The target is the transcription regulator AsnC/Lrp ligand binding domain-containing protein.

Target sequence: MILGHRLRLDPAKLGRGLQALLSVQVRPHRRELVGPFVERIRALPESLTVFHLTGPDDYLVHVAVADMTDLQRLVLDEFTSRREVARVETRLIFQQWDCGPMLPPSPTAQTG

Starting minibinder sequence: SEEEEEEDDEDFDLEEFLKFVYEEMKEQYEEAEKILKEAIKLLEEERKNGKKSFHVKMTVDVEEIRKKYKAYKKAKQQ

Structure prediction before any mutation:
Amino acid sequence: MILGHRLRLDPAKLGRGLQALLSVQVRPHRRELVGPFVERIRALPESLTVFHLTGPDDYLVHVAVADMTDLQRLVLDEFTSRREVARVETRLIFQQWDCGPMLPPSPTAQTG
Amino acid sequence: SEEEEEEDDEDFDLEEFLKFVYEEMKEQYEEAEKILKEAIKLLEEERKNGKKSFHVKMTVDVEEIRKKYKAYKKAKQQ
């Protein structure tokens, strides 16, 4: 099943050689702001993928930026500035490997 | 109501608050950059094998920073 067409670009060749995972905790009393927040984060040019998690953090955002200065600015301007955000943990990605294509599970596991 | 929640932020200056957040982040990001450069160097030397780990996690606890900002605003008004 092909879920659509999307150009796959190497972030480093676009000047975005630094990648990070942002774990975001939302304030409990600002739940009405979560929908707009997620839509805004999805629209950022730095955002590659957004995951909604079971916890303890609410969202995991995979981002790509040019350098540490841009990462700090992104977190400051687009995350910690928002009233709905209680906490942000940033982890840097210094290696990433792509894995093989998705295959269906093995149809049977019978012993001989 | 929303206005009551914004009253806790009535003396709130976004640009000033962001300076507070920046100062709390500054040292963490400087240290993380040093560790990242070390990690890249070791990987390029191919001496890295799993005996050395890199631990870099930058945390911004916005609720704690809001508390510090409120205390700063009170002290500034004296």

All structures here are computer models, and every effect on binding is predicted from them rather than measured.

## Position 40

The first mutant changes binder isoleucine 40 to arginine, at a site in helix 2 that makes no stable contact with the target. Predicted affinity rises, and this mutant becomes the running best. Arg40 hydrogen-bonds to the backbone of target Gly17, suggesting that its long, polar side chain reaches a partner unavailable to isoleucine. Elsewhere, binder Val56 gains packing against target Phe94, and binder Asp8 forms a salt bridge with target Arg30.

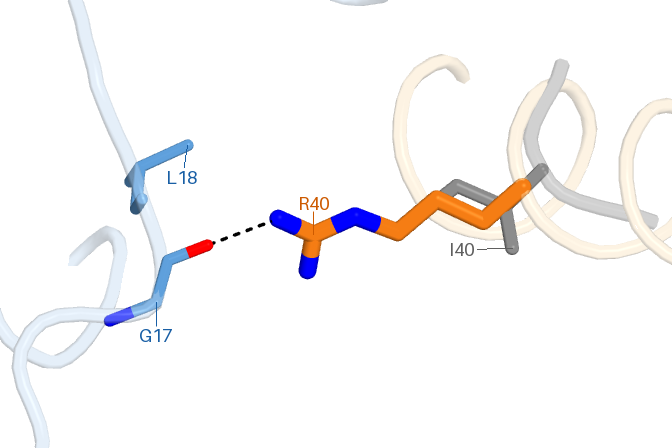
Isoleucine 40 to arginine beside target Gly17 and Leu18, with the old side chain gray, the new one orange and target residues blue. Here and below, any dashes link polar atoms that lie close in one sampled model; the description keeps to bonds found in a majority of the models.

## Position 43

Further along helix 2, swapping leucine 43 to methionine replaces a residue that rests against target Gln95. Predicted affinity is about the same, and the swap is not kept. Methionine touches target Phe94 as well as Gln95, but either hydrophobic side chain appears adequate here.

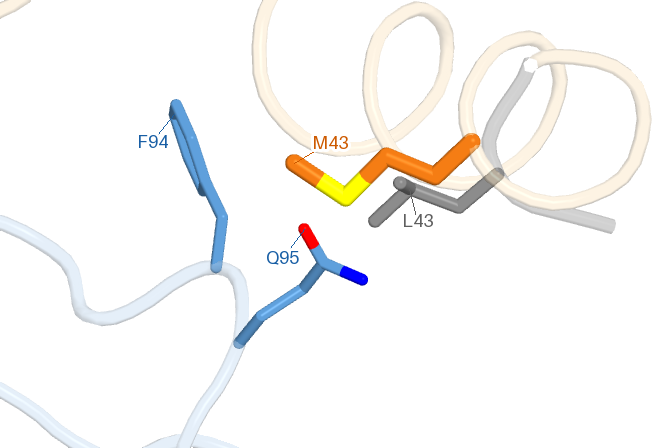
Leucine 43 to methionine, with target Phe94 and Gln95.

## Position 57

The swap of lysine 57 to arginine alters a binder loop residue that lies against target Glu89 and Arg91, forming a salt bridge with the former. There is little change in predicted affinity, so lysine stays. Arginine retains the bridge and remains near the like-charged Arg91, which probably leaves the electrostatic balance intact.

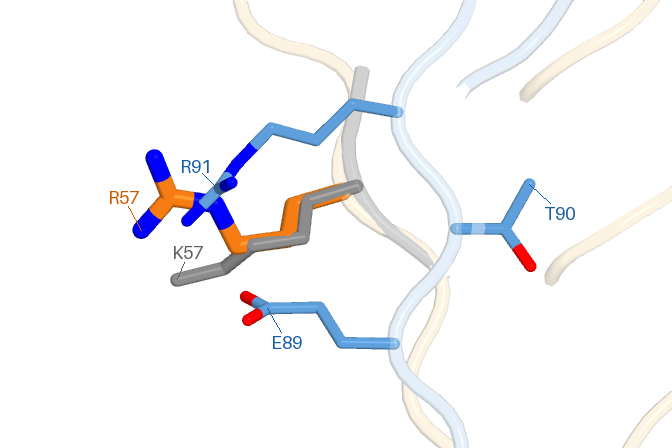
Lysine 57 to arginine, with target Glu89, Thr90 and Arg91.

## Position 18

In helix 2, this mutant changes binder leucine 18 to asparagine, where the leucine contacts target Leu76 and Ser81. Predicted affinity holds steady, and the running best is unchanged. The small, polar asparagine keeps only the Leu76 contact, implying that leucine's fuller packing contributes little.

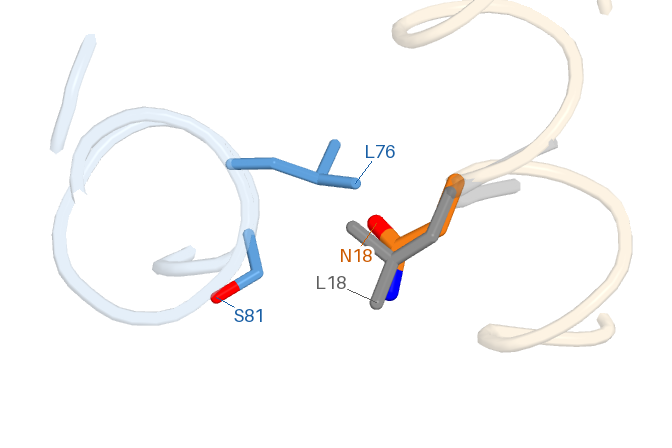
Binder leucine 18 to asparagine, with target Leu76 and Ser81.

## Positions 22, 59 and 61

This mutant combines tyrosine 22 to histidine in helix 2 with threonine 59 to glutamine and aspartate 61 to isoleucine in the binder's strand. On the target, the tyrosine touches Gln72 and the threonine Arg87, while the aspartate only grazes Ala86 and Arg87.

Together they leave predicted affinity much as it was, and none is retained. His22 hydrogen-bonds to target Gln72, and Gln59 and Ile61 both lie against target Arg87. These may be even exchanges, or gains and losses may cancel.

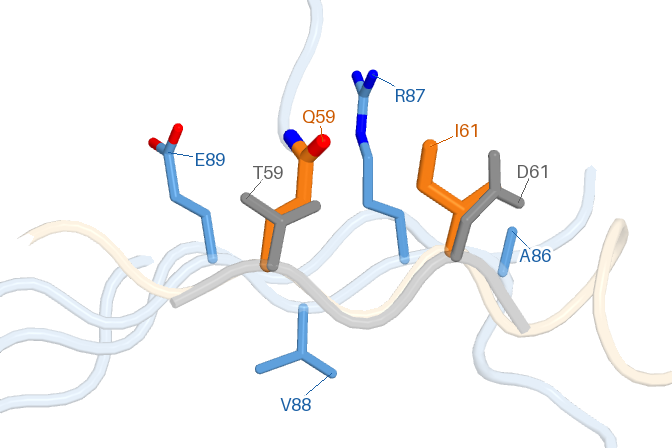
Threonine 59 to glutamine and aspartate 61 to isoleucine, along target Ala86 to Glu89.

## Position 36

Changing leucine 36 to glutamate replaces a helix 2 residue nestled among the target's Leu18, Met68, Leu92 and Phe94. Predicted affinity falls, and leucine is kept. Glutamate loses Met68 but still meets the others, so the likely cost is that of drawing a charge out of water onto a hydrophobic patch.

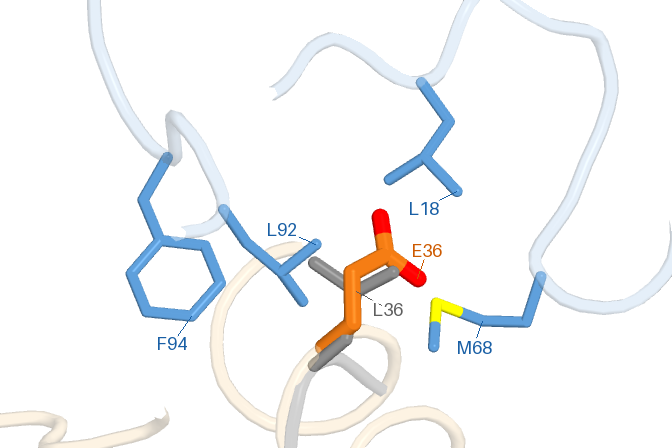
Leucine 36 to glutamate, with target Leu18, Met68, Leu92 and Phe94.

## Positions 8, 14 and 33

Here aspartate 8 to threonine in helix 1 accompanies leucine 14 to tyrosine and glutamate 33 to arginine in helix 2. The aspartate forms salt bridges with target Arg30 and Arg83, the leucine brushes target Ser81, and the glutamate lies against target Met68.

The combination is set aside because predicted affinity falls. Tyr14 contacts target Arg83 and hydrogen-bonds to the Ser81 backbone, and Arg33 adds a hydrogen bond to target Thr69. However, Thr8 has no lasting partner, and packing elsewhere on target Leu76, Thr80 and Arg27 diminishes. These losses may outweigh the gains, though no single swap can be blamed.

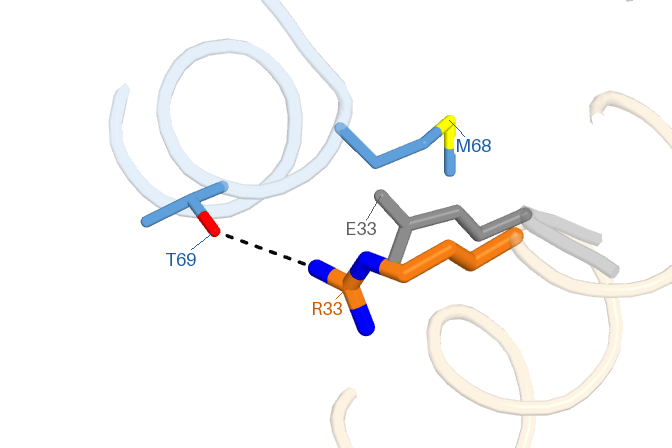
Glutamate 33 to arginine, with target Met68 and Thr69.

## Position 39

Swapping alanine 39 to glycine removes a helix 2 methyl group that touches target Phe94. Predicted affinity hardly moves, and the running best keeps alanine. Glycine scarcely reaches the ring, so this small contact seems dispensable.

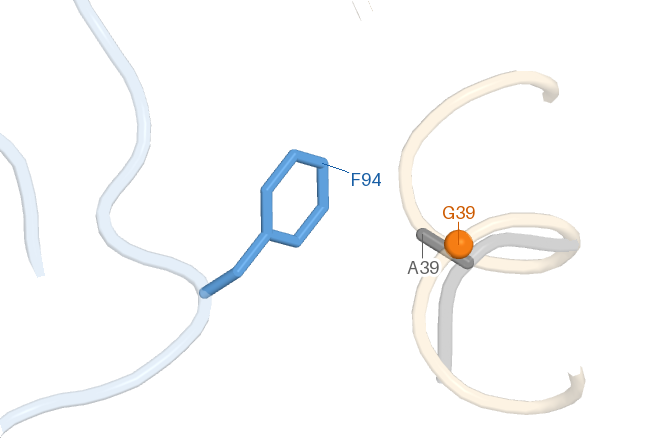
Alanine 39 to glycine, beside target Phe94.

## Positions 4, 29 and 36

The swaps are glutamate 4 to alanine in helix 1, and tyrosine 29 to tryptophan and leucine 36 to valine in helix 2. On the target, the glutamate skims Arg27 and His29, the tyrosine meets Met68, Leu71 and Gln72, and the leucine occupies the patch around Leu92.

Predicted affinity falls sharply, and all are discarded. Ala4 makes no stable contact, Trp29 additionally reaches target Val75, and Val36 loses target Leu18 and Met68. A larger ring combined with a shorter hydrophobic side chain may seat the helix poorly, but this mutant cannot separate their effects.

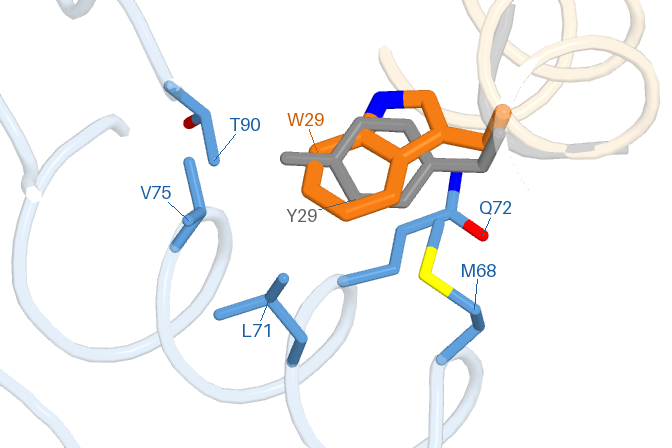
Tyrosine 29 to tryptophan in the combined mutant, with target Met68, Leu71, Gln72 and Val75.

## Position 57 again

Lysine 57 to glutamate reverses the charge of the loop residue that pairs with target Glu89 and lies along Arg91. The result is a fall in predicted affinity, so lysine remains. Glu57 forms a salt bridge with Arg91, but sits near the like-charged Glu89 and packs against neither. Since arginine is tolerated, the site appears to prefer a long, positive side chain.

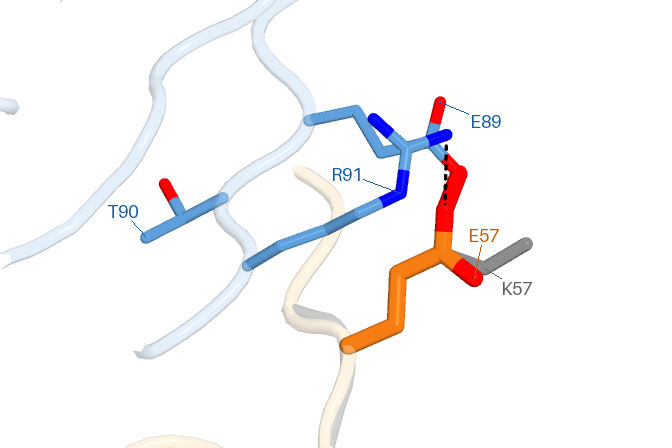
Lysine 57 to glutamate, with target Glu89, Thr90 and Arg91.

## Position 18 again

Binder leucine 18 to phenylalanine puts a ring where the leucine meets target Leu76 and Ser81. Predicted affinity falls, and the swap is dropped. Phe18 retains only Ser81, while binder Val21 loses target Thr80. Asparagine is tolerated here, so the rigid bulk of the ring may be disturbing nearby packing.

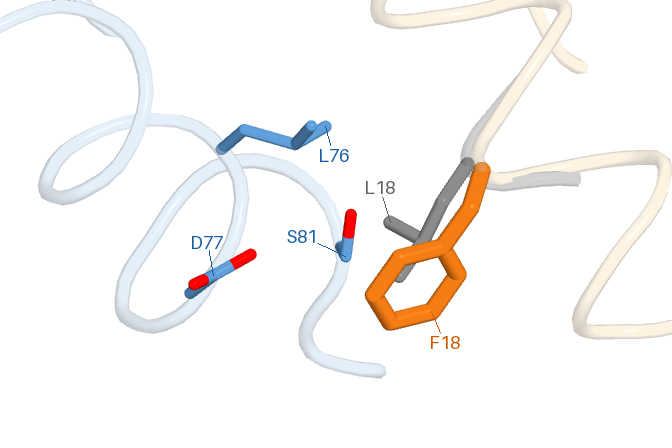
Binder leucine 18 to phenylalanine, with target Leu76, Asp77 and Ser81.

## Position 7

In helix 1, glutamate 7 to aspartate shortens a side chain that forms a salt bridge with target Arg27. Predicted affinity stays level, and glutamate is retained. Asp7 has no consistent target contact, suggesting that the bridge adds little, as is common for ion pairs exposed to water.

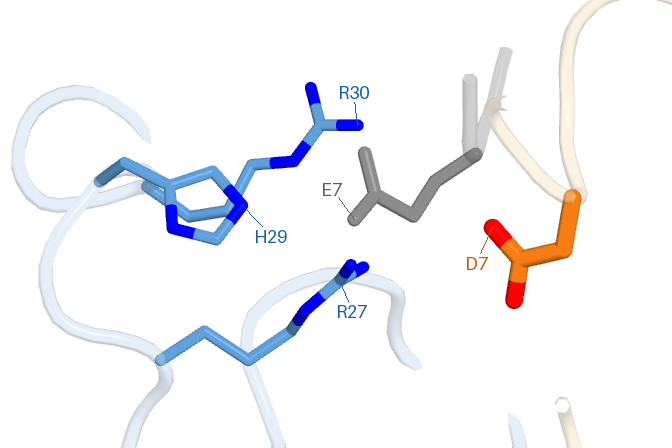
Glutamate 7 to aspartate, with target Arg27, His29 and Arg30.

## Position 66

This mutant changes arginine 66 to glutamate in helix 3. The arginine lies against target Arg27, despite their like charges, and hydrogen-bonds to the backbone of target Val85. Predicted affinity falls steeply, leaving the running best in place. Glu66 gains a salt bridge with Arg27 but gives up the packing and the backbone bond. Those interactions probably matter more than charge pairing, and glutamate cannot donate a hydrogen bond to a backbone carbonyl.

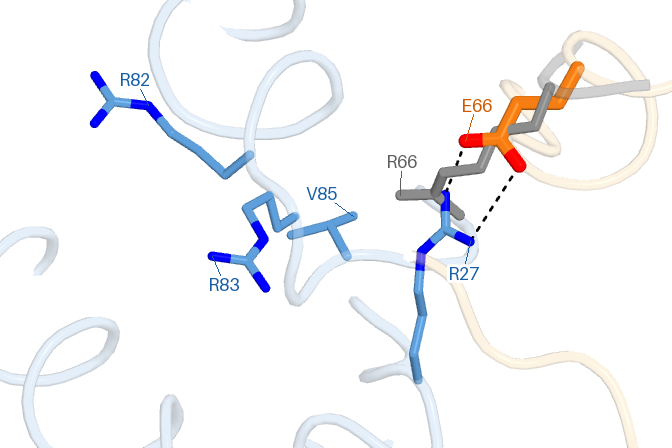
Arginine 66 to glutamate, with target Arg27, Arg82, Arg83 and Val85.

## Position 29

Tyrosine 29 to tryptophan now appears alone, replacing the ring that contacts target Met68, Leu71 and Gln72. Predicted affinity falls, and tyrosine stays. Tryptophan adds target Val75, but binder Met25 loses target Gln72 and Val75, and binder Leu18 loses target Leu76, as though the larger ring displaces its neighbours. The steeper fall of the earlier combination suggests a further cost from Val36 or Ala4.

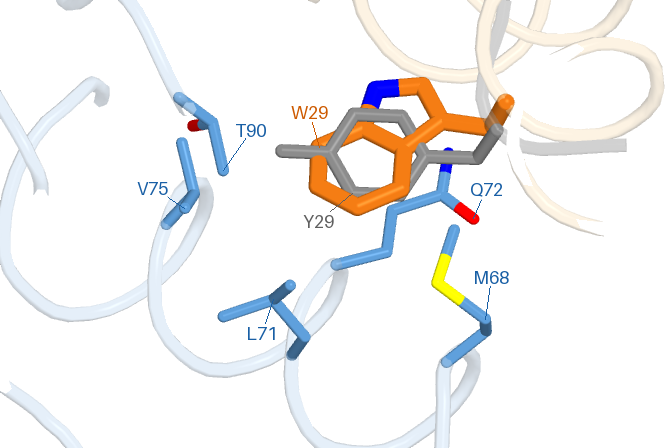
Tyrosine 29 to tryptophan alone, with target Met68, Leu71, Gln72 and Val75.

## Position 32

Alanine 32 to isoleucine enlarges a helix 2 residue in only faint contact with target Met68 and Leu92. A large fall in predicted affinity rules out keeping it. The mutant cannot be placed reliably on the target, so no contacts explain the result. One possibility is that a branched side chain has too little room here.

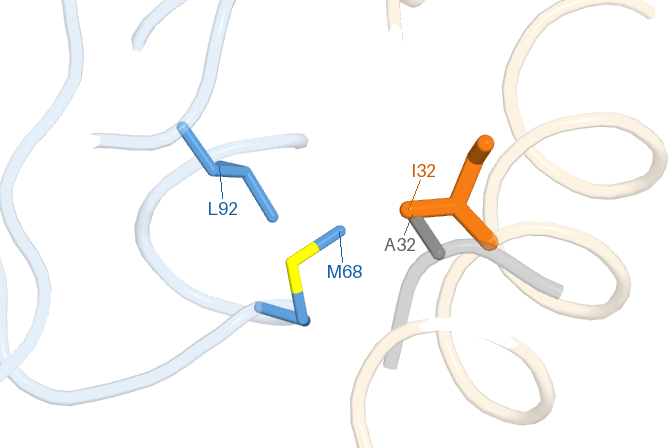
The site of alanine 32 to isoleucine, with target Met68 and Leu92.

## Position 48

The swap of lysine 48 to tyrosine affects a binder loop residue with no regular partner on the target. Predicted affinity rises, and Tyr48 joins Arg40 in the running best. The tyrosine makes no stable target contact either, so the contacts leave the gain unexplained.

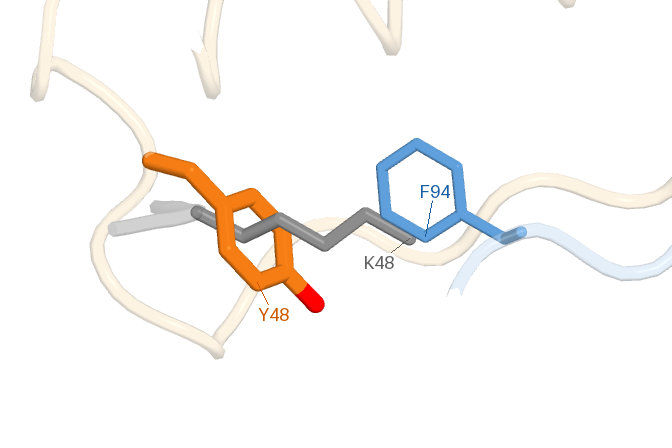
Lysine 48 to tyrosine, with target Phe94.

## Positions 29, 59 and 63

This mutant joins tyrosine 29 to phenylalanine, threonine 59 to valine and, in helix 3, glutamate 63 to aspartate. On the target, the tyrosine meets Met68, Leu71 and Gln72, and the threonine now touches Glu89. The glutamate lies against target Arg27 and Ala86, with a salt bridge to the former and a backbone hydrogen bond to the latter.

Predicted affinity falls, and none is carried forward. Phe29 keeps the ring's contacts and Val59 adds target Arg87, but Asp63 preserves only the salt bridge. Its lost packing and backbone bond are a plausible cause, although the swap is not tested alone.

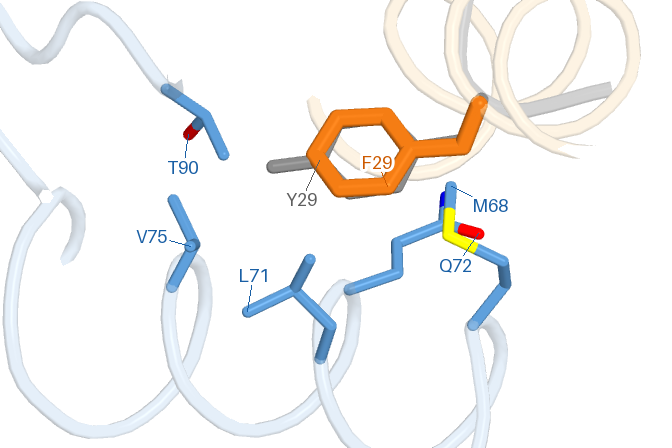
Tyrosine 29 to phenylalanine, with target Met68, Leu71, Gln72 and Val75.

## Positions 6, 18 and 22

The binder swaps are glutamate 6 to aspartate in helix 1, with leucine 18 to lysine and tyrosine 22 to alanine in helix 2. In the running best, the glutamate has no stable target contact, the leucine touches target Leu76 and Ser81, and the tyrosine touches target Gln72.

Predicted affinity rises, making this mutant the running best. Lys18 preserves leucine's contacts and adds a salt bridge to target Asp77, while Ala22 only grazes target Gln72 and Leu76, and Asp6 remains unengaged. Lysine's combination of a hydrocarbon stem and a charged tip could explain the gain, but the credit belongs to the set.

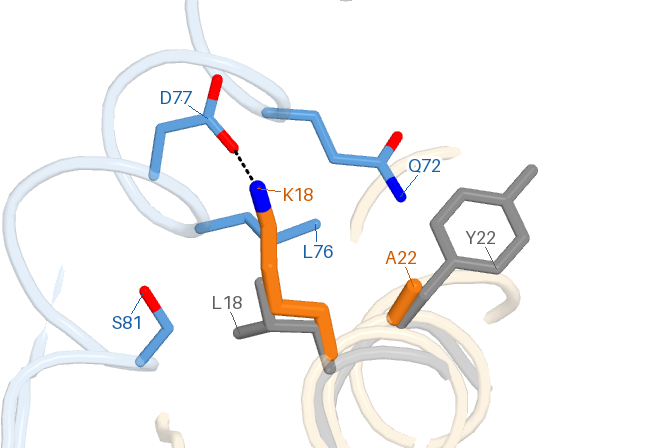
Binder leucine 18 to lysine and tyrosine 22 to alanine, with target Gln72, Leu76, Asp77 and Ser81.

## Position 21

Valine 21 to isoleucine lengthens a helix 2 side chain resting on target Leu76. Predicted affinity is essentially unchanged, and valine is kept. Ile21 also reaches target Thr80 and Ser81, but binder Leu36 loses target Phe94 as packing around that ring shifts, perhaps offsetting any benefit.

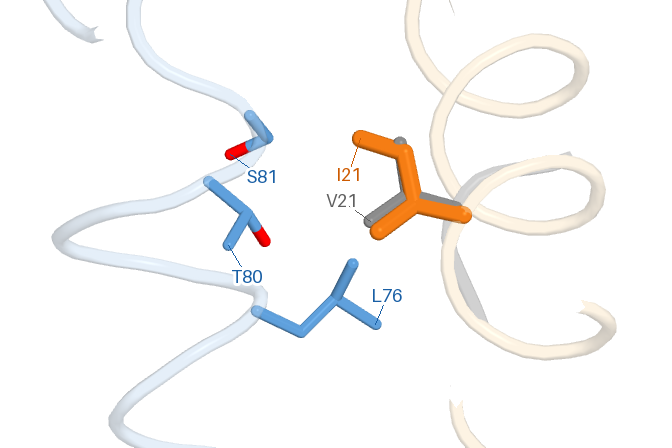
Valine 21 to isoleucine, with target Leu76, Thr80 and Ser81.

## What the predictions favor

The best design overall carries Asp6, Lys18, Ala22, Arg40 and Tyr48. Its predicted affinity is far above that of the starting design, and its interface is modelled with confidence.

Final sequence: SEEEEDEDDEDFDLEEFKKFVAEEMKEQYEEAEKILKEARKLLEEERYNGKKSFHVKMTVDVEEIRKKYKAYKKAKQQ

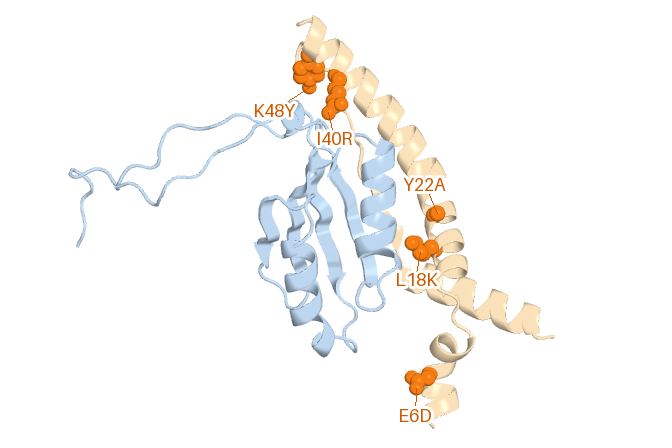
The whole final complex, with the target pale blue, the binder pale orange and side chains that differ from the start as orange spheres.

The predictions favor a binder that covers the target's hydrophobic surface and hydrogen-bonds to its backbone. In helix 2, Val21, Met25 and Tyr29 lie along the target helix from Met68 to Leu76, and position 36 is best served, among the residues tried, by leucine against the patch around target Leu92 and Phe94. Binder Met58, Val60 and Val62 pair backbone to backbone with target Thr90, Val88 and Ala86, although no mutant tests them.

Around this core, long charged side chains are favored: arginine at binder positions 40 and 66 to reach the target backbone, and lysine or arginine at 57 beside target Glu89. Combined mutants give less direct support to glutamate at 63 and to lysine at 18, near target Asp77. Tyrosine at 48 is also favored, for no evident structural reason.

The predictions argue against a negative charge at binder positions 36, 57 or 66, and against the added bulk of phenylalanine at 18, tryptophan at 29 or isoleucine at 32. They favor new polar contacts that leave the existing packing and backbone hydrogen bonds in place.